# An antibody Fv against a staphylococcal helix-turn-helix protein

A lysine sits in a loop between helices of the target, a DNA-binding helix-turn-helix protein from Staphylococcus, and both chains of the starting antibody Fv close around it. All structures and outcomes here are a model's predictions, plausible but never checked by experiment.

Target: MGIGEGIRKMRKQHKLTMDQLANNLNTTFPKQSNFTKSKISKWENEKEEPRLSSAKLIAEYFKISLDELYDSNSSGVKNNLSNKDKITAHVSEDVSDSEMKEIVNFIEYIKSKRNTNSNSDK

Starting Fv: VH: EVKLEESGGGLVQPGGSMKLSCAASGFTFSDYSMNWVRQSPEKGLEWVAEIQSKRDKYAIYYAESVKERFTILRDDSKSSVYLQMNSLRAEDTGIYYCSRDGDYDDPNPVRGFEVWGAGTTVTVSS VL: DIQMTQSPTSLSASVGETVTITCRTSENILNNLTWYQQKQGKSPQVLVYNAKKLVDGVPSRFSGSGSGTQYSLKINSLQPEDFGTYYCQHLFYPPWTFGGGTKLEIK

Structure prediction before any mutation:
Amino acid sequence: MGIGEGIRKMRKQHKLTMDQLANNLNTTFPKQSNFTKSKISKWENEKEEPRLSSAKLIAEYFKISLDELYDSNSSGVKNNLSNKDKITAHVSEDVSDSEMKEIVNFIEYIKSKRNTNSNSDK
Amino acid sequence: EVKLEESGGGLVQPGGSMKLSCAASGFTFSDYSMNWVRQSPEKGLEWVAEIQSKRDKYAIYYAESVKERFTILRDDSKSSVYLQMNSLRAEDTGIYYCSRDGDYDDPNPVRGFEVWGAGTTVTVSS
Amino acid sequence: DIQMTQSPTSLSASVGETVTITCRTSENILNNLTWYQQKQGKSPQVLVYNAKKLVDGVPSRFSGSGSGTQYSLKINSLQPEDFGTYYCQHLFYPPWTFGGGTKLEIK
């Protein structure tokens, strides 16, 4: 499943047209974005992928994680423990700042690998 | 003539179960999200559940107060939406409406619950 | 969850008066607000959506206003058919919370 399905799911869940979503994103992030109906349509129909910066703003607008945006599967309803809570349970107060940075970098690596077949240069 | 008609309400004891039905006509049912909304004198209008269209893969959402006790279902071949209610409580008492959402793939939809039935009354009392 | 605080809870007014009903939200909802009218014994009907847009066929004496966390429904030159209960609802993110309602009674 691609991010386009996740964007459509969240847009429809929030009862927005593509134009309204674009306008809301631009109003919420006025110096960081130039969203259009056309871009949202291309992303939802998998004609192109958003840049990571755009995906982050969309996730922030909907108050969800990037993982949730990329994973449009709603099966997580039965699993009430959020990914944040699961990570928190493993990294408690005895993890240093440098160790936390490595953990975050590894999480981002896994996410980027998920978006490409195995040829991720990032 | 777009029309929604609820049925299946009545008196039920706390802890009991009940299934509500909503029959739709006058529009292409499979293209629309459908909702249940309930009303009581104490709380007014309260959204209960949503089931999205076939195109949106029948995605389902619940209010926290009914989650894991209520199940929303639809049958597009019968143009119908259902609400299975289990483990009923006194606070579930009210008039239950089904409603049709706007079509948010249109450029200028009415944003809101556009079409409502007349409602069916559920009374949870010992 | 977004809390919706609607005021007043009830209101009595005479035909021809102007009334205003207010809806406050616990966070900015970017004008994603819908007003419903429910006449006694009937189901709700949408009057205003996107804070300010009238549904076709709604009399122009109704108007919506506001932004951010404060929204209002104004009824100019109140008519006998306007009595009933009015609800605001946000459509920003689920759950789709309604205000507590305003019962409008005509003197």

Numbering is sequential along each chain. Antibody residues are marked HC (heavy chain) or LC (light chain), and unmarked residues are the target's. That lysine is Lys15, and the helix before it presents Arg8, Arg11 and Lys12. Each candidate is compared with the parent sequence, the best design so far.

## 1. HC D101E and LC F92H

HC Asp101 in CDR-H3 forms a salt bridge with Lys15. LC Phe92 in CDR-L3 rests against Tyr61 and hydrogen-bonds to His14 through its backbone. The pair is predicted to strengthen binding and becomes the parent sequence. In a shifted pose, the salt bridge and backbone bond persist while the Tyr61 contact goes. Glutamate's reach may suit Lys15, but neither mutation is tested alone.

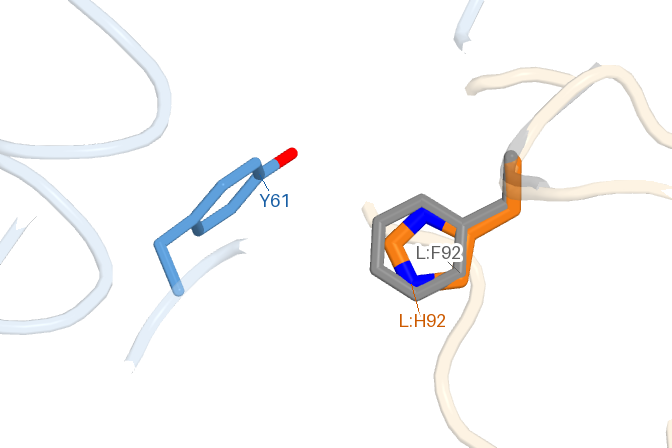
LC F92H near Tyr61, with the old side chain gray, the new one orange and target residues blue. In every panel, a dashed line is a polar contact in that particular model; the text counts only contacts that most of the models share.

## 2. HC D105Y and HC F113T

In CDR-H3, HC Asp105 pairs with Arg8, Arg11 and Lys12, while HC Phe113 only grazes Lys15. The result is a large predicted loss, with no reliable pose. Removing a carboxylate from that basic cluster is a plausible cause, though HC Thr113 could also unsettle the loop.

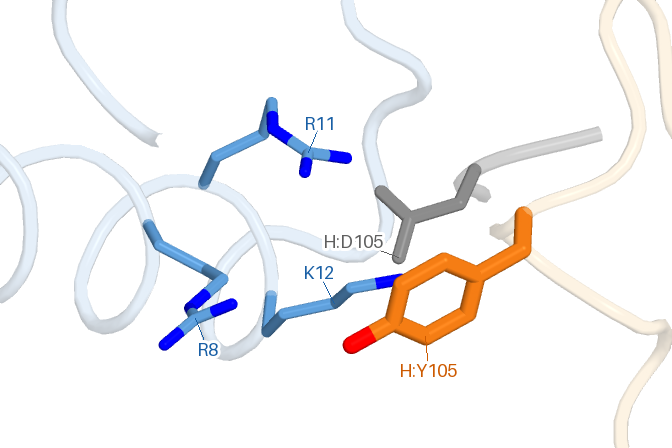
HC D105Y with Arg8, Arg11 and Lys12.

## 3. HC R55H and HC F113Y

HC Arg55 in CDR-H2 lies against the like-charged Arg8, and HC Phe113 is at the fringe of Lys15. These mutations are predicted to be harmless, but bring no gain and are not kept. The pose shifts, HC His55 hydrogen-bonds to Arg8, and HC Tyr113 stays peripheral. The apparent repulsion may cost little.

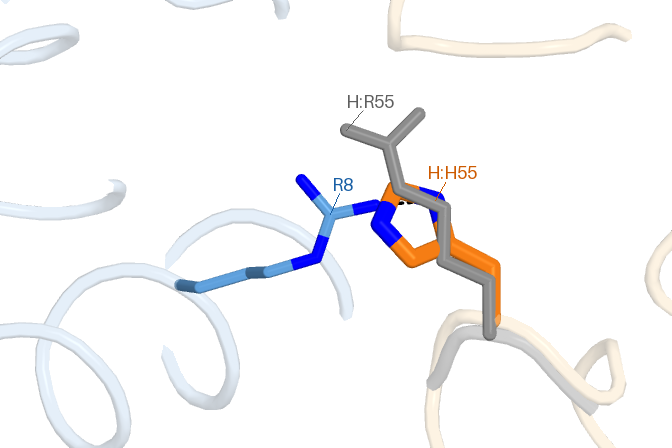
HC R55H beside Arg8.

## 4. LC W96Y

LC Trp96 in CDR-L3 packs against Gln13, His14 and Lys15. Tyrosine is predicted to be helpful and is carried forward. It still packs on Lys15, and now hydrogen-bonds to that residue and the Gln13 backbone. As the pose adjusts, LC Leu30 reaches Tyr61 and LC Asn32 bonds to the His14 backbone, while HC Gln52 loses its bond to the Lys12 backbone and HC Arg111 leaves Gln20. A smaller ring with a hydroxyl seems to suit this polar spot.

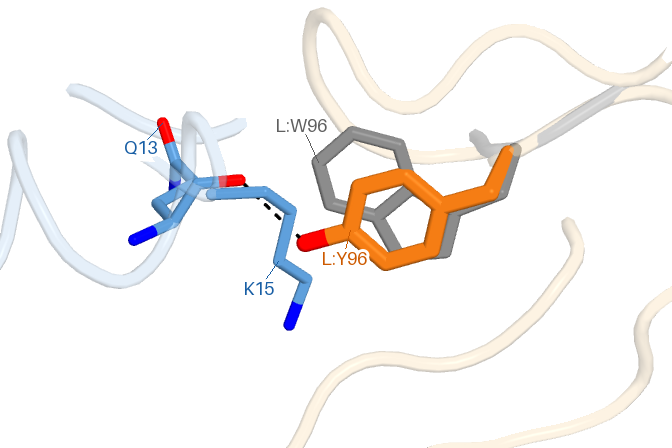
LC W96Y with Gln13 and Lys15.

## 5. HC E101W and LC Y93A

HC Glu101 pairs with Lys15, and LC Tyr93 leans on His14. Replacing both is predicted to weaken binding. HC Trp101 touches Lys15 but cannot balance its charge, and LC Ala93 hardly reaches His14; either could explain the loss. In the shifted pose HC Asp106 gains Arg11, Thr17 and Met18, but HC Tyr104 and HC Asp105 give up contacts.

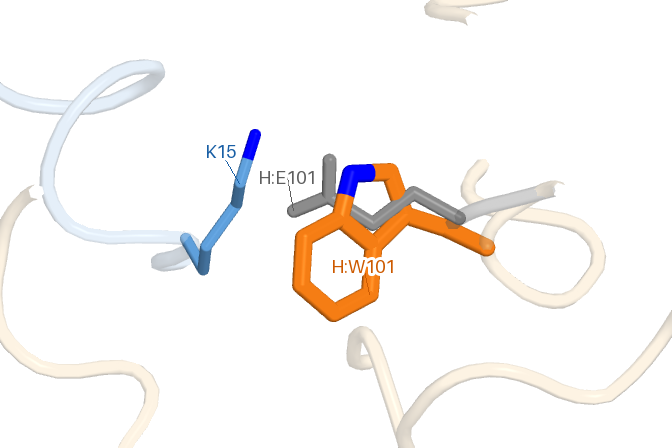
HC E101W beside Lys15.

## 6. LC H92I and LC Y96W

LC His92 bonds to His14 through its backbone, and LC Tyr96 bonds to Gln13 and Lys15. This candidate is predicted to be very harmful. LC Ile92 keeps the backbone bond, but tryptophan's return undoes the contacts gained in candidate 4. That probably explains part of the loss, and the isoleucine may add to it.

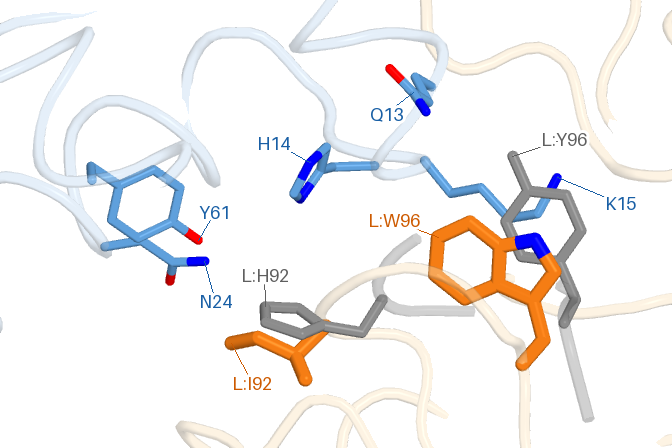
LC Y96W and LC H92I with Gln13, His14, Lys15, Asn24 and Tyr61.

## 7. HC Q52R and HC Y58W

In CDR-H2, HC Gln52 brushes Lys12, Gln13 and Lys15, while HC Tyr58 contacts Glu93, outside the main site. Predicted binding weakens sharply, and no dependable pose emerges. Arginine among lysines could be repulsive, or the tryptophan too bulky.

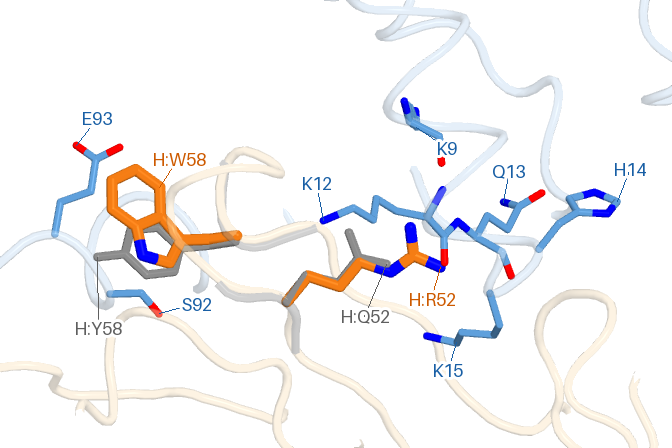
HC Q52R and HC Y58W with target residues including Lys12, Gln13, Lys15 and Glu93.

## 8. HC D106Y

HC Asp106 in CDR-H3 makes only glancing contact with Thr17. Tyrosine brings a large predicted loss. It merely skims Lys37, and as the pose moves, HC Tyr104 lets go of Arg11 and Leu16, and HC Pro109 of Thr17. The aspartate may support the loop's shape or complement the site's positive charge.

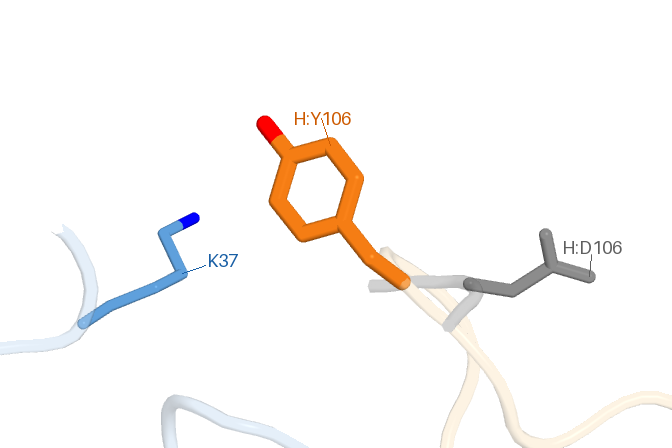
HC D106Y near Lys37.

## 9. LC N50T

LC Asn50 in CDR-L2 is just within reach of Gln20. Threonine is predicted to be neutral and is not adopted. It stays equally marginal, and renewed packing of HC Arg111 on Gln20 brings no evident benefit.

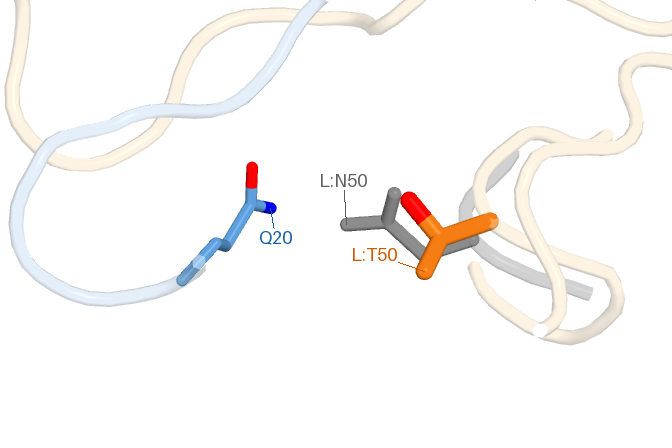
LC N50T near Gln20.

## 10. HC Q52M

HC Gln52 lightly touches Lys12, Gln13 and Lys15. Methionine is predicted to be harmless, leaving the parent sequence in place. It packs on Lys12, so an uncharged, flexible side chain apparently fits without adding much.

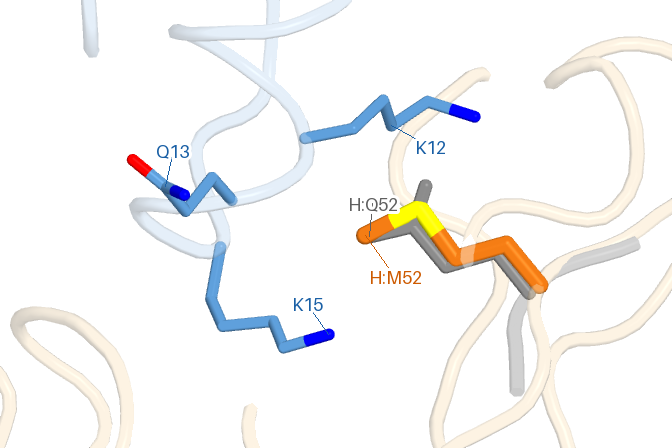
HC Q52M with Lys12, Gln13 and Lys15.

## 11. HC R55N and HC Y104L

HC Arg55 rests on Arg8. HC Tyr104 in CDR-H3 spans Lys12, Lys15 and Leu16, its backbone bonding to Arg11. Together the mutations are predicted to be harmful. HC Asn55 scarcely meets Arg8, and HC Leu104 keeps the lysines but loses Leu16 and Arg11. The broad ring may help seat the loop, though its contribution is not isolated.

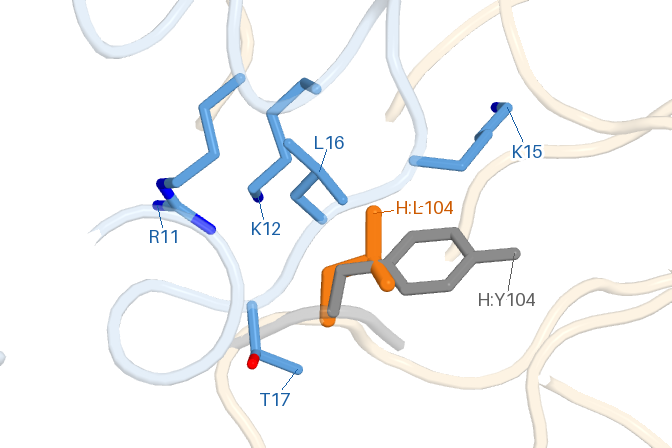
HC Y104L with Arg11, Lys12, Lys15, Leu16 and Thr17.

## 12. HC R111P

HC Arg111 in CDR-H3 has no consistent target contact in the parent sequence. Proline leaves predicted binding about level and is not retained. It makes no lasting contact either, suggesting the arginine is dispensable.

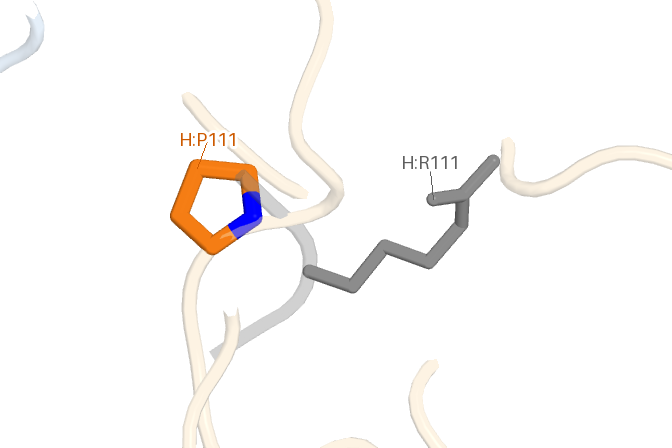
HC R111P, with no target residue close enough to draw.

## 13. HC R111N and LC L30F

HC Arg111 is still unengaged, while LC Leu30 in CDR-L1 touches Tyr61. This is a predicted gain, and both mutations join the parent sequence. HC Asn111 hydrogen-bonds to Gln20 and the Lys15 backbone, LC Phe30 covers Asn24 as well as Tyr61, and LC Asn32 adds a bond to the Lys15 backbone. The short amide and the wider ring could each contribute.

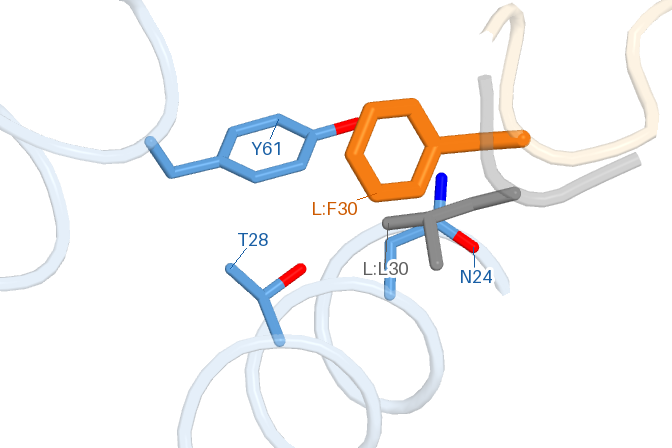
LC L30F with Asn24, Thr28 and Tyr61.

## 14. HC D56P and LC N32V

HC Asp56 in CDR-H2 pairs with Arg8 and Lys12, and LC Asn32 in CDR-L1 bonds to the His14 and Lys15 backbone. The combination is predicted to weaken binding greatly. HC Pro56 packs on Arg8, Lys9 and Lys12, while LC Val32 barely meets the target. The pose shifts, parting HC Asp105 from Arg8 and HC Asn111 from Gln20. Nonpolar contact seems a poor substitute for these polar interactions.

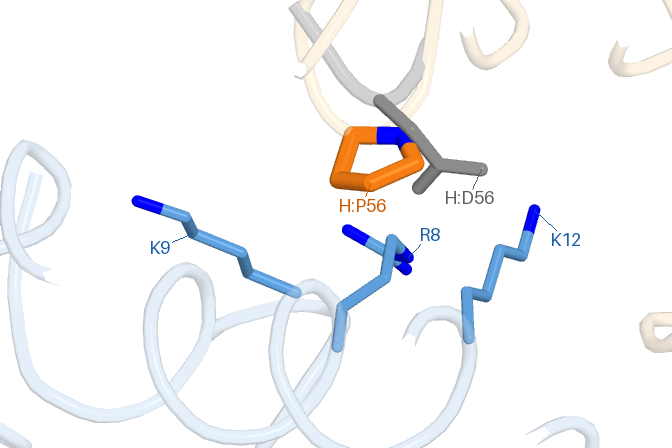
HC D56P with Arg8, Lys9 and Lys12.

## 15. HC D56E and HC D106E

HC Asp56 bridges Arg8 and Lys12, and HC Asp106 grazes Thr17. Lengthening both is predicted to be harmless, without displacing the parent sequence. The same contacts survive a shift in pose, suggesting that charge matters more than length here.

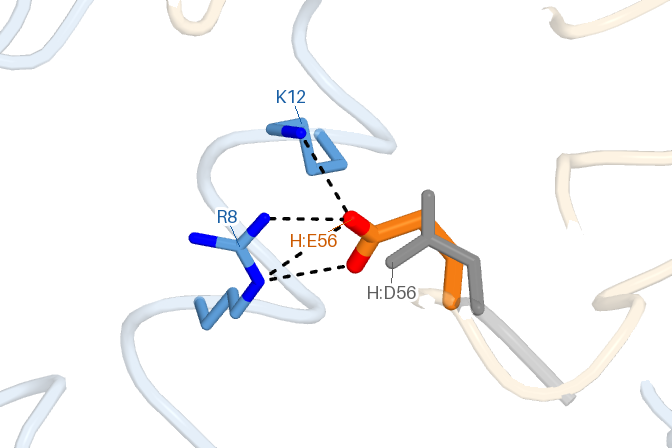
HC D56E with Arg8 and Lys12.

## 16. HC D105P and LC N32S

HC Asp105 engages Arg8, Arg11 and Lys12, while LC Asn32 holds the His14 and Lys15 backbone. A predicted loss follows. HC Pro105 disengages, and LC Ser32 only brushes His14. In the altered pose HC Asp103 picks up Lys12, but HC Tyr104 loses much of its hold. Both the missing charge and the missing amide may matter.

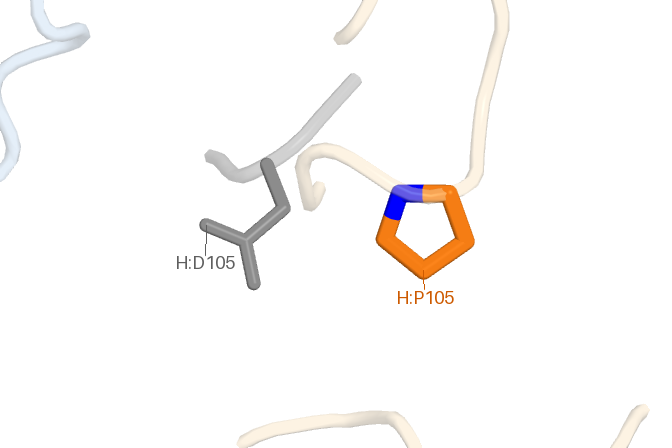
HC D105P, with no target residue near enough to show.

## 17. HC R55Y

HC Arg55 sits against Arg8. Tyrosine makes little predicted difference and is not kept. The pose shifts and the ring hardly touches Arg8, so lost packing may offset any relief of repulsion.

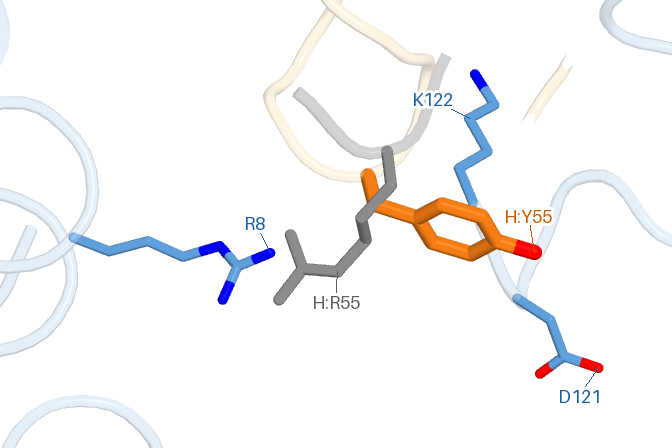
HC R55Y with Arg8, Asp121 and Lys122.

## What the target wants

Candidate 13 is the best design, carrying HC D101E, HC R111N, LC L30F, LC F92H and LC W96Y. Its modelled interface is confident, and it is a large predicted gain over the start.

Final Fv: VH: EVKLEESGGGLVQPGGSMKLSCAASGFTFSDYSMNWVRQSPEKGLEWVAEIQSKRDKYAIYYAESVKERFTILRDDSKSSVYLQMNSLRAEDTGIYYCSREGDYDDPNPVNGFEVWGAGTTVTVSS VL: DIQMTQSPTSLSASVGETVTITCRTSENIFNNLTWYQQKQGKSPQVLVYNAKKLVDGVPSRFSGSGSGTQYSLKINSLQPEDFGTYYCQHLHYPPYTFGGGTKLEIK

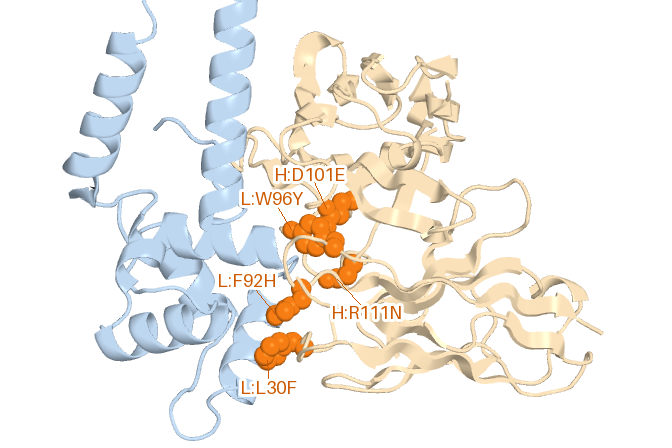
The final complex, with the target pale blue, the binder pale orange and side chains that differ from the start as orange spheres.

The predictions favor acids facing the basic residues: HC Glu50 and HC Glu101 at Lys15, and HC Asp56 and HC Asp105 at the Arg8, Arg11 and Lys12 cluster. They also favor hydrogen-bonding side chains along the exposed backbone from Gln13 to Lys15, supplied by LC Tyr96, LC Asn32 and HC Asn111. Aromatic rings provide packing, with HC Tyr104 across Lys12, Lys15 and Leu16, LC Tyr93 on His14, and LC Phe30 on Asn24 and Tyr61. Much of this evidence comes from paired mutations; tyrosine over tryptophan at LC 96 is the one isolated gain.

HC 55 and LC 50 show some tolerance, as does HC 52 for methionine. The predictions argue against trading interface acids for aromatics or proline, removing the amide of LC Asn32, or placing tyrosine at HC 106, however little its aspartate appears to touch.